# Side-chain swaps in a minibinder for a Holdemania FCD domain protein

The target is an FCD domain protein from Holdemania: MENQEKNSQMIVDDVIGQIGSGRLKIGEALPSEREMTQLYHVSRSCVREAMQVLALLGIVRIRPKEKTRVQAFQIEPFIQRISPLLFAQMGCEQDIAQFRLAVEIKAAQLAAEKGADEGLMELVAAMRQCEDEAQAAQLDLQFHKALVRNSGNTLLKIALDSVGSLMEYSVAHNRRQISTHSSLAILIDQHEQLTRTIAARQTEKAAELMKRHLRLEENREEIEK

The starting minibinder is: SLERDKRVAAIATRYLDRALAQLLKDGDEGKVTPEQFGAKLLIILGQAFRAAQFKEEIARRDS

The predicted pose of the binder on its target:
């Protein structure tokens, strides 16, 4: 193994370590290439190589005539690219339903703890006035996204956003299944009730209502009521 | 250059192999929560996918 490759790897490891320890923060600029050659006692070629590795890993952003900066890793583009493969190969309908239960029930609890109902009733009102099914499905999707955003938990938001195409499929699929047996107005009523429960800070009731809402798609006997 | 791109890919791959091994060890030793383990694993997988795409681009240029 060449000494240049070992030196480049050492730089990569050290920069990642500084990010992990918090000594380098997201958005923070790295030293210039020339400063890094002095800090690490390596060639400028080694520094460039290390910077290209970090950029490939999505850890830094390199721009011409600008300092290289640490960036947050963007997981959503990866998930979006693999989502069609998951649907084609595995029939992930139950898996996404279970994932939604884990994320959205907790998000409803957190939103209710704060009374965080921003934008939710406006979406409910838009759903009631909407006659186009494609638009109604998008409003339904936006309601669930807004609820998770209102939870204030960044990891729950990232988790739901990371499965964006699967989430969009799940919402549309569930709406089609319900429409074969009953009125889609039941979903709008459930969204309204959930919004009012969150606004009233009824944490346990919000969790139960979200659980019932999401399980409605899995148990058709409850729809017929 | 093509030679530099091959070295970049090799370094990224070795880093990812070690990062995965360390994550598995941290999980076994209880040093990460299940939520942290899942988030870190997703990041490593995303990075591995980027590295694999880069290797395919290199292979096309190397023919």
């Amino acid at each position: 193994m060449e000494n240049q490759e070992k030196n480049s790897q050492m730089i990569v490891d050290d920069v990642i370590g500084q990010i992990g320890s918090g000594r380098l923060k997201i958005g923070e600029a790295l030293p210039s290439e020339r400063e890094m050659t002095q800090l690490y006692h390596v060639s400028r070629s080694c520094v460039r190589e290390a910077m290209q590795v970090l950029a490939l890993l999505g850890i830094v952003r390199i721009r011409p005539k600008e300092k290289t900066r640490v960036q947050a890793f963007q997981i959503e583009p990866f998930i979006q690219r693999i989502s069609p493969l998951l649907f084609a190969q595995m029939g992930c309908e139950q898996d996404i339903a279970q994932f939604r239960l884990a994320v959205e029930i907790k998000a409803a609890q957190l939103a209710a703890e704060k009374g965080a109902d921003e934008g939710l009733m406006e979406l409910v009102a838009a759903m009631r006035q909407c006659e186009d099914e494609a638009q109604a499905a998008q409003l339904d999707l936006q309601f669930h996204k807004a609820l998770v955003r209102n939870s204030g938990n960044t990891l729950l938001k990232i988790a739901l956003d990371s499965v964006g195409s699967l989430m969009e499929y799940s919402v549309a699929h569930n709406r089609r299944q319900i429409s074969t047996h009953s009125s889609l107005a039941i979903l709008i009523d459930q969204h309204e009730q959930l919004t009012r429960t969150i606004a009233a800070r009824q944490t346990e009731k919000a969790a139960e209502l979200m659980k019932r809402h999401l399980r409605l798609e899995e148990n058709r006997e409850e729809i017929e009521k | 250059s093509l030679e530099r791109d091959k070295r970049v890919a090799a370094i990224a791959t070795r880093y990812l192999d070690r990062a995965l091994a360390q994550l598995l060890k941290d999980g076994d030793e209880g040093k990460v929560t299940p939520e942290q383990f899942g988030a870190k694993l997703l990041i490593i997988l995303g990075q591995a996918f980027r590295a694999a795409q880069f290797k395919e681009e290199i292979a096309r240029r190397d023919s």

Every structure and binding outcome here is a computed prediction, not a measurement.

## L16K

What happens when L16K puts a lysine in the binder's first helix?

Predicted affinity falls sharply. Binder Leu16 rests against target Leu57, and with lysine there the binder has no reliable placement. A charged group is probably a poor partner for that nonpolar side chain. The starting design remains the running best.

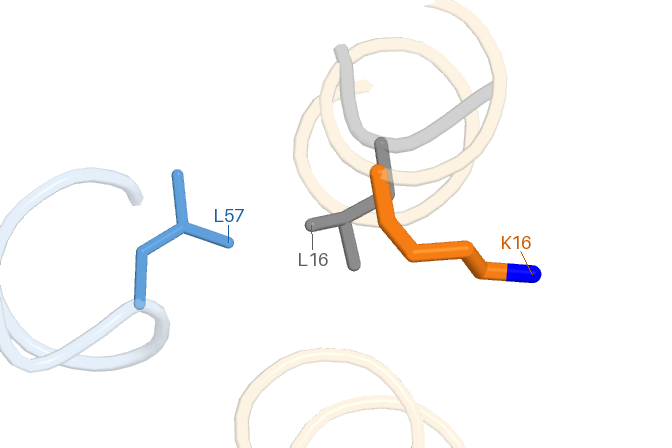
L16K near target Leu57, with the old side chain gray, the new one orange and target residues blue. The close-ups each come from a single predicted structure, whose polar contacts are dashed; some don't hold up in repeat predictions, and the text doesn't count them.

## G46A

How does the binder respond to G46A, which adds a methyl group in the second helix?

Predicted affinity rises. Binder Gly46 only grazes target Phe73 and Phe78, whereas alanine nestles against both, although binder Leu45 loses its contact with Phe78. The methyl likely fills a small gap, and alanine also favors a helix more than glycine does. This becomes the running best.

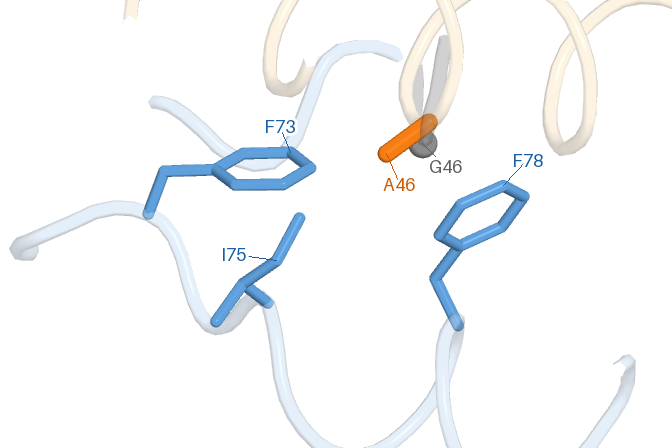
G46A with target Phe73, Ile75 and Phe78.

## A51E

What does A51E do further along the second helix?

It is predicted to diminish binding greatly. Binder Ala51 just brushes target Leu56, and the glutamate variant yields no dependable model of the complex. A longer, charged side chain may fit badly beside that leucine. The swap is dropped.

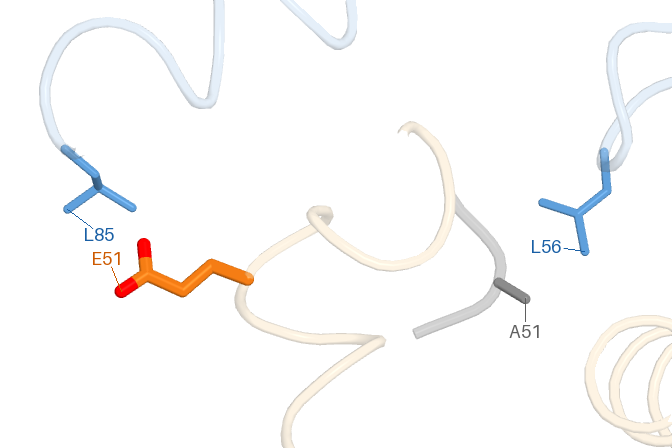
A51E laid onto the earlier design's pose, with target Leu56 and Leu85.

## V8W and R50V

What if V8W and R50V change both helices at once?

Predicted affinity decreases steeply, and the binder's position becomes uncertain. In the running best, Val8 sits against target Gln52 and Val53. Binder Arg50 hydrogen-bonds to the backbone of target Ala55 and Leu56 and lies against Leu56 and Phe73. Tryptophan may be too bulky, and a valine side chain cannot form those bonds, so either could be responsible. Neither is kept.

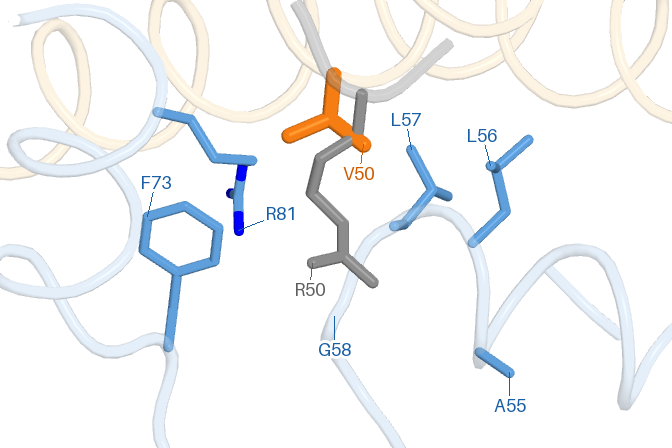
R50V with target Ala55, Leu56, Leu57, Gly58, Phe73 and Arg81.

## V8Y and A10K

How do V8Y and A10K fare together in the first helix?

This step brings a large fall in predicted affinity, with no trustworthy bound arrangement. Tyrosine may crowd target Gln52 and Val53 where binder Val8 fits, as suspected for tryptophan. Binder Ala10 hardly reaches target Glu5, but the lysine's effect cannot be separated. The running best stands.

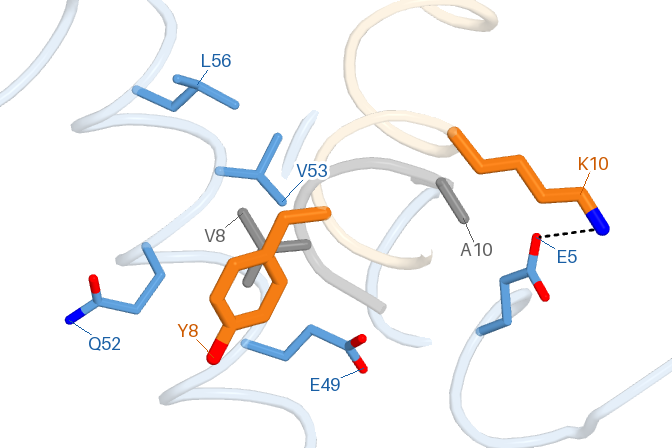
V8Y and A10K with target Glu5, Glu49, Gln52, Val53 and Leu56.

## Q53Y and F54W

What comes of Q53Y and F54W, which enlarge neighboring side chains in the second helix?

Predicted affinity falls a long way. Binder Gln53 hydrogen-bonds to target Arg81, while tyrosine leans on target Leu85 instead. Tryptophan keeps Phe54's contact with target Leu56. Nearby, binder Ala46 trades target Phe78 for Ile75, and binder Arg50 picks up Phe78. The lost bond or the shifted packing may be the cost, and both swaps are discarded.

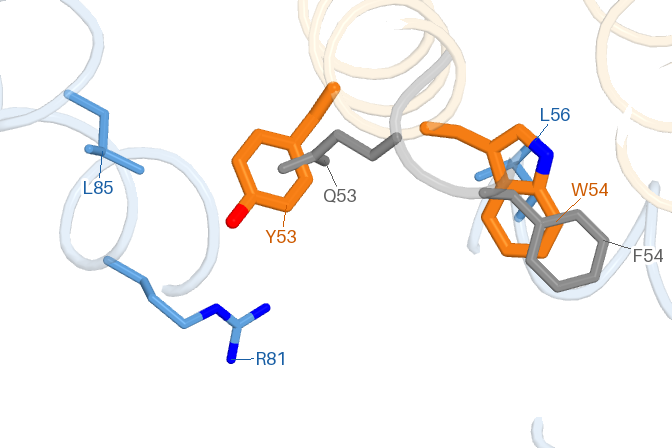
Q53Y and F54W with target Leu56, Arg81 and Leu85.

## Q47W

What does Q47W do in the middle of the second helix?

It sharply decreases predicted affinity. Binder Gln47 hydrogen-bonds to the backbone of target Leu57 and fits against Leu57 and Phe73. The variant cannot be placed with confidence, plausibly because a large, rigid ring cannot reproduce the slender amide's geometry. Glutamine stays.

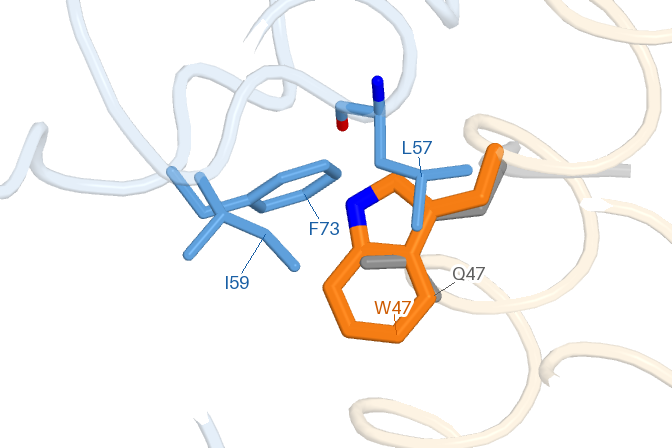
Q47W with target Leu57, Ile59 and Phe73.

## F54I

What if F54I replaces a ring in the second helix with a branched chain?

Predicted affinity decreases. Isoleucine still meets target Leu56, and binder Ala12 now does too, but binder Arg50 loses its packing against target Leu56 and Phe73. The phenyl ring may help hold that neighboring arrangement together. The running best keeps Phe54.

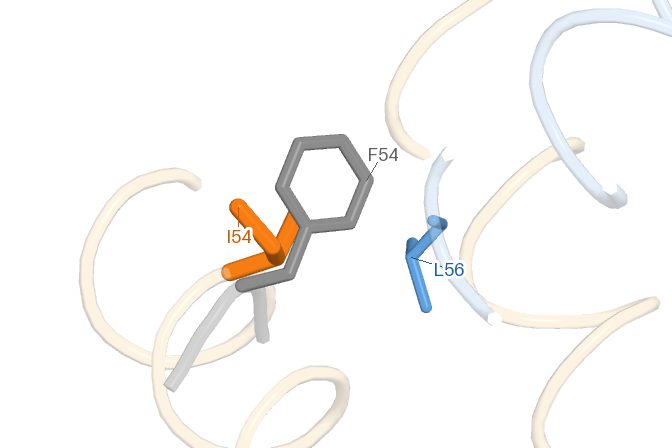
F54I with target Leu56.

## A46I

How does A46I, a larger side chain in the second helix, compare with alanine?

The swap is predicted to diminish binding. Isoleucine retains alanine's contacts with target Phe73 and Phe78 and adds Ile75, but binder Arg50 loses its packing against Phe73. Since alanine also outranks glycine, the space seems suited to about a methyl group. Ala46 is retained.

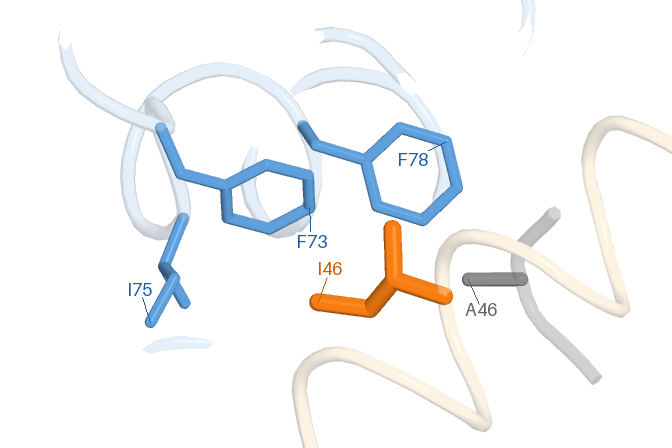
A46I with target Phe73, Ile75 and Phe78.

## I11T and R14N

What follows when I11T and R14N shorten side chains in the first helix?

Predicted affinity is essentially unchanged. Binder Ile11 contacts target Glu5, Gln9, Glu49 and Val53, while threonine keeps only Gln9 and Val53. Binder Arg14's salt bridge to target Glu5 gives way to an asparagine that skims Gln9. The contacts do not explain why these losses are tolerated. Neither swap is carried forward from this step.

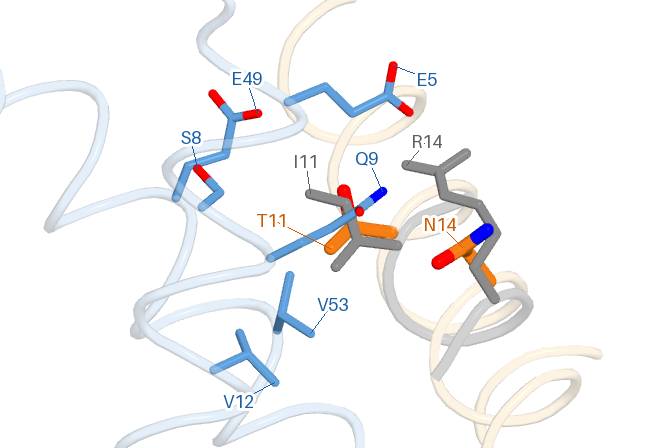
I11T and R14N with target Glu5, Ser8, Gln9, Val12, Glu49 and Val53.

## R14N and K40R

And if R14N is paired with K40R in the second helix?

Predicted affinity increases. Binder Asn14 again gives up the salt bridge to target Glu5 for a faint touch on Gln9, and neither lysine nor arginine at binder position 40 engages the target steadily. The contacts offer no clear reason for the gain, and neither swap can be credited alone. Both join G46A in the running best.

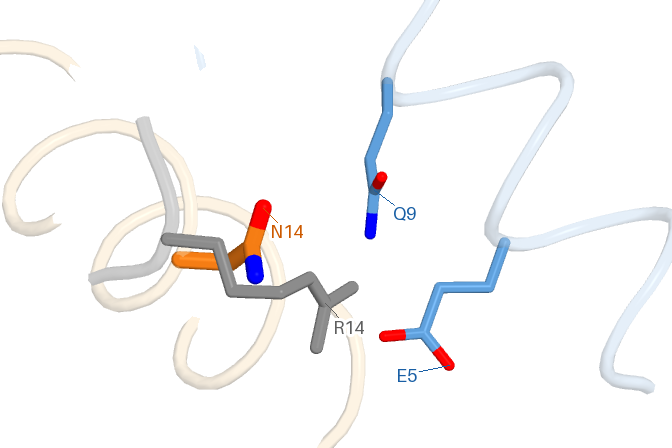
R14N with target Glu5 and Gln9.

## I11E and Y15R

What is the effect of adding charges to the first helix through I11E and Y15R?

A steep decrease in predicted affinity follows, and no reliable complex emerges. Binder Ile11 had lain against target Glu5, Gln9 and Val53, and binder Tyr15 against target Ile16 and Leu57. Charges probably suit those nonpolar partners poorly, and target Glu5 may repel the glutamate. The pair is set aside.

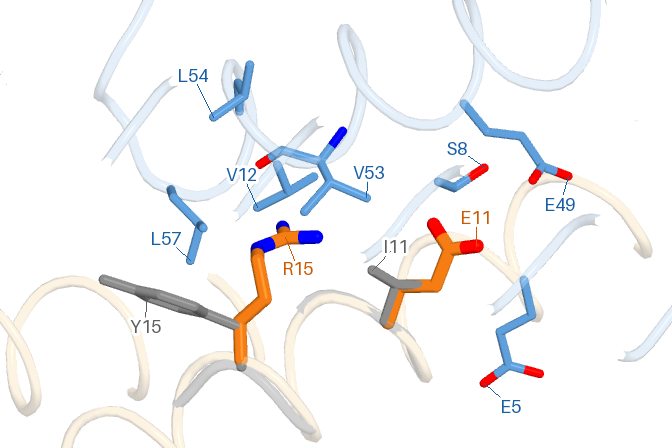
I11E and Y15R laid onto the earlier design's pose, with target residues including Glu5, Glu49, Val53 and Leu57.

## Q47F and Q53Y

How does the second helix respond when Q47F and Q53Y turn glutamines into aromatics?

Predicted affinity falls heavily, leaving the binding geometry uncertain. Phenylalanine cannot make binder Gln47's hydrogen bond to the backbone of target Leu57, which fits the Q47W result. Binder Gln53 only grazes target Arg81 in this running best, though its replacement may contribute too. Both glutamines stay.

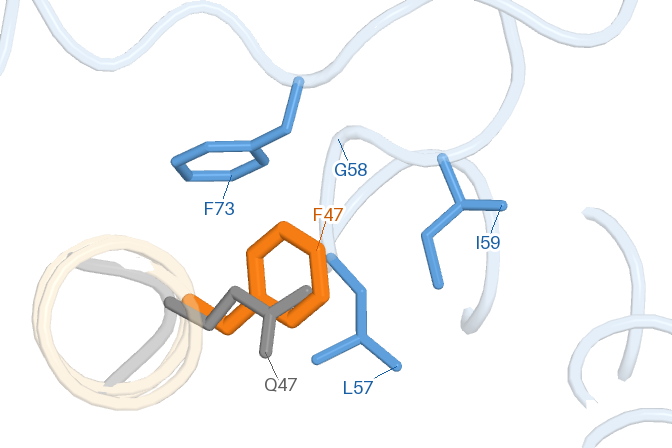
Q47F laid onto the earlier design's pose, with target Leu57, Gly58, Ile59 and Phe73.

## I11A and Y15M

What about I11A and Y15M, both nonpolar replacements in the first helix?

Together they are predicted to diminish binding greatly. Alanine loses Ile11's packing against target Glu5, Gln9 and Val53, scarcely reaching even the valine. Methionine preserves Tyr15's contacts with target Ile16 and Leu57. Elsewhere, binder Leu42 gains target Phe78, while binder Arg50 stops packing against target Leu56. Lost bulk at position 11 is a plausible cause, but it is not isolated. Neither swap is kept.

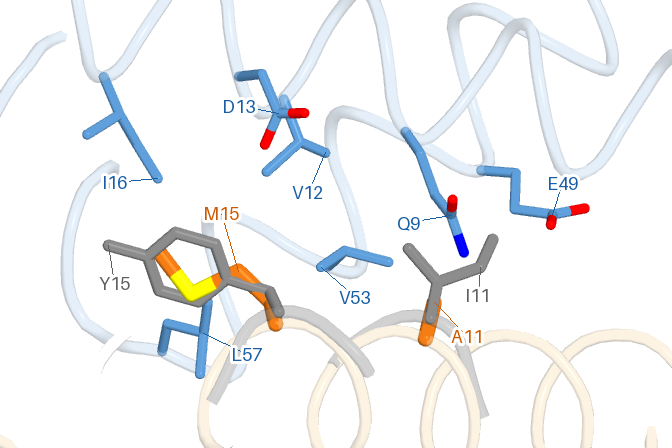
I11A and Y15M with target residues including Gln9, Ile16, Val53 and Leu57.

## I43Q and F49H

What happens when I43Q and F49H make the second helix more polar?

Predicted affinity decreases by a wide margin. Like the residues they replace, binder Gln43 contacts target Phe73, and binder His49 contacts target Phe78 and Arg81. Binder Arg50, however, loses Phe73. Poorer nonpolar cover for the target's rings may matter, though the contacts only partly explain so large a fall. The running best is unchanged.

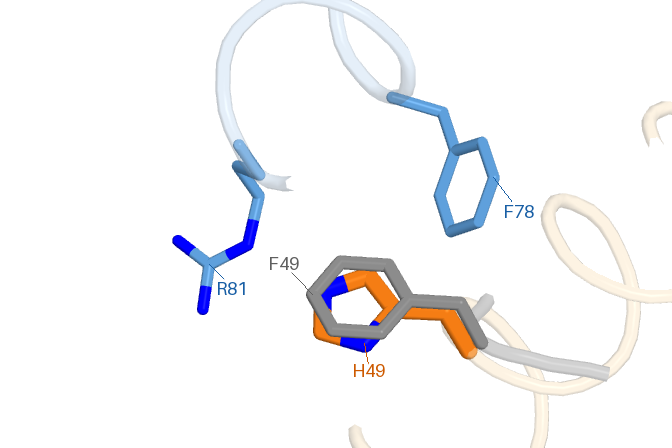
F49H with target Phe78 and Arg81.

## D17E and F49D

How do D17E in the first helix and F49D in the second play out?

They are predicted to boost binding. Binder Asp49 keeps phenylalanine's contacts with target Phe78 and Arg81 and adds a salt bridge to Arg81, while binder Leu42 gains Phe78. Binder position 17 has no lasting target contact before or after. The salt bridge is a likely explanation, although F49D is never tested alone. Both swaps are carried forward.

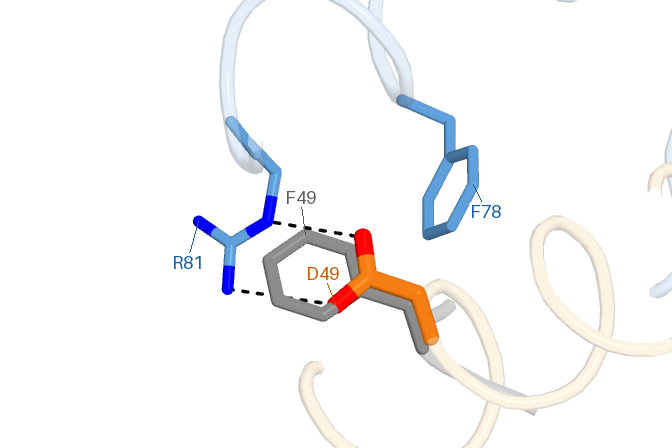
F49D with target Phe78 and Arg81.

## R14N, D17E, K40R, G46A and F49D together

The best design overall carries these swaps, and its predicted affinity is far above that of the starting design.

Its sequence is: SLERDKRVAAIATNYLERALAQLLKDGDEGKVTPEQFGARLLIILAQADRAAQFKEEIARRDS

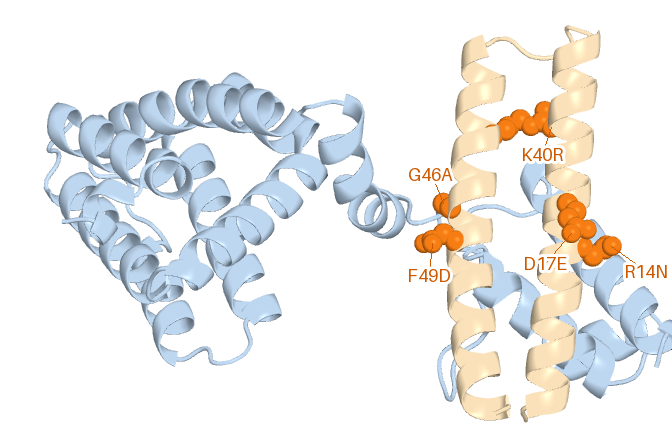
The final complex, with the target pale blue, the binder pale orange and side chains that differ from the start as orange spheres.

## What does this target want from a binder?

The predictions favor closely fitted cover for the target's nonpolar surface. On the binder's first helix, that means compact Val8 and branched Ile11 against target Val53, with Tyr15 and nonpolar Leu16 against target Leu57. Threonine is tolerated at position 11 alongside R14N. On the second helix, Ala46 suits target Phe73 and Phe78 better than glycine or isoleucine, and Phe54 is preferred beside target Leu56.

The favored designs also keep binder Gln47 and Arg50, which hydrogen-bond to the target backbone from Ala55 to Leu57. In the final model, binder Asp49 pairs with target Arg81. Binder Arg7 and Arg18 pair with target Glu49 and Asp13, respectively, though no step tests them. The salt bridge from binder position 14 appears dispensable.

The predictions argue against lysine at binder position 16, glutamate at 51 and aromatic rings at 47. With less certainty, because the swaps come in pairs, they also disfavor aromatics at 8 and 53, charges at 11 and 15, alanine at 11, valine at 50, and glutamine at 43 combined with histidine at 49.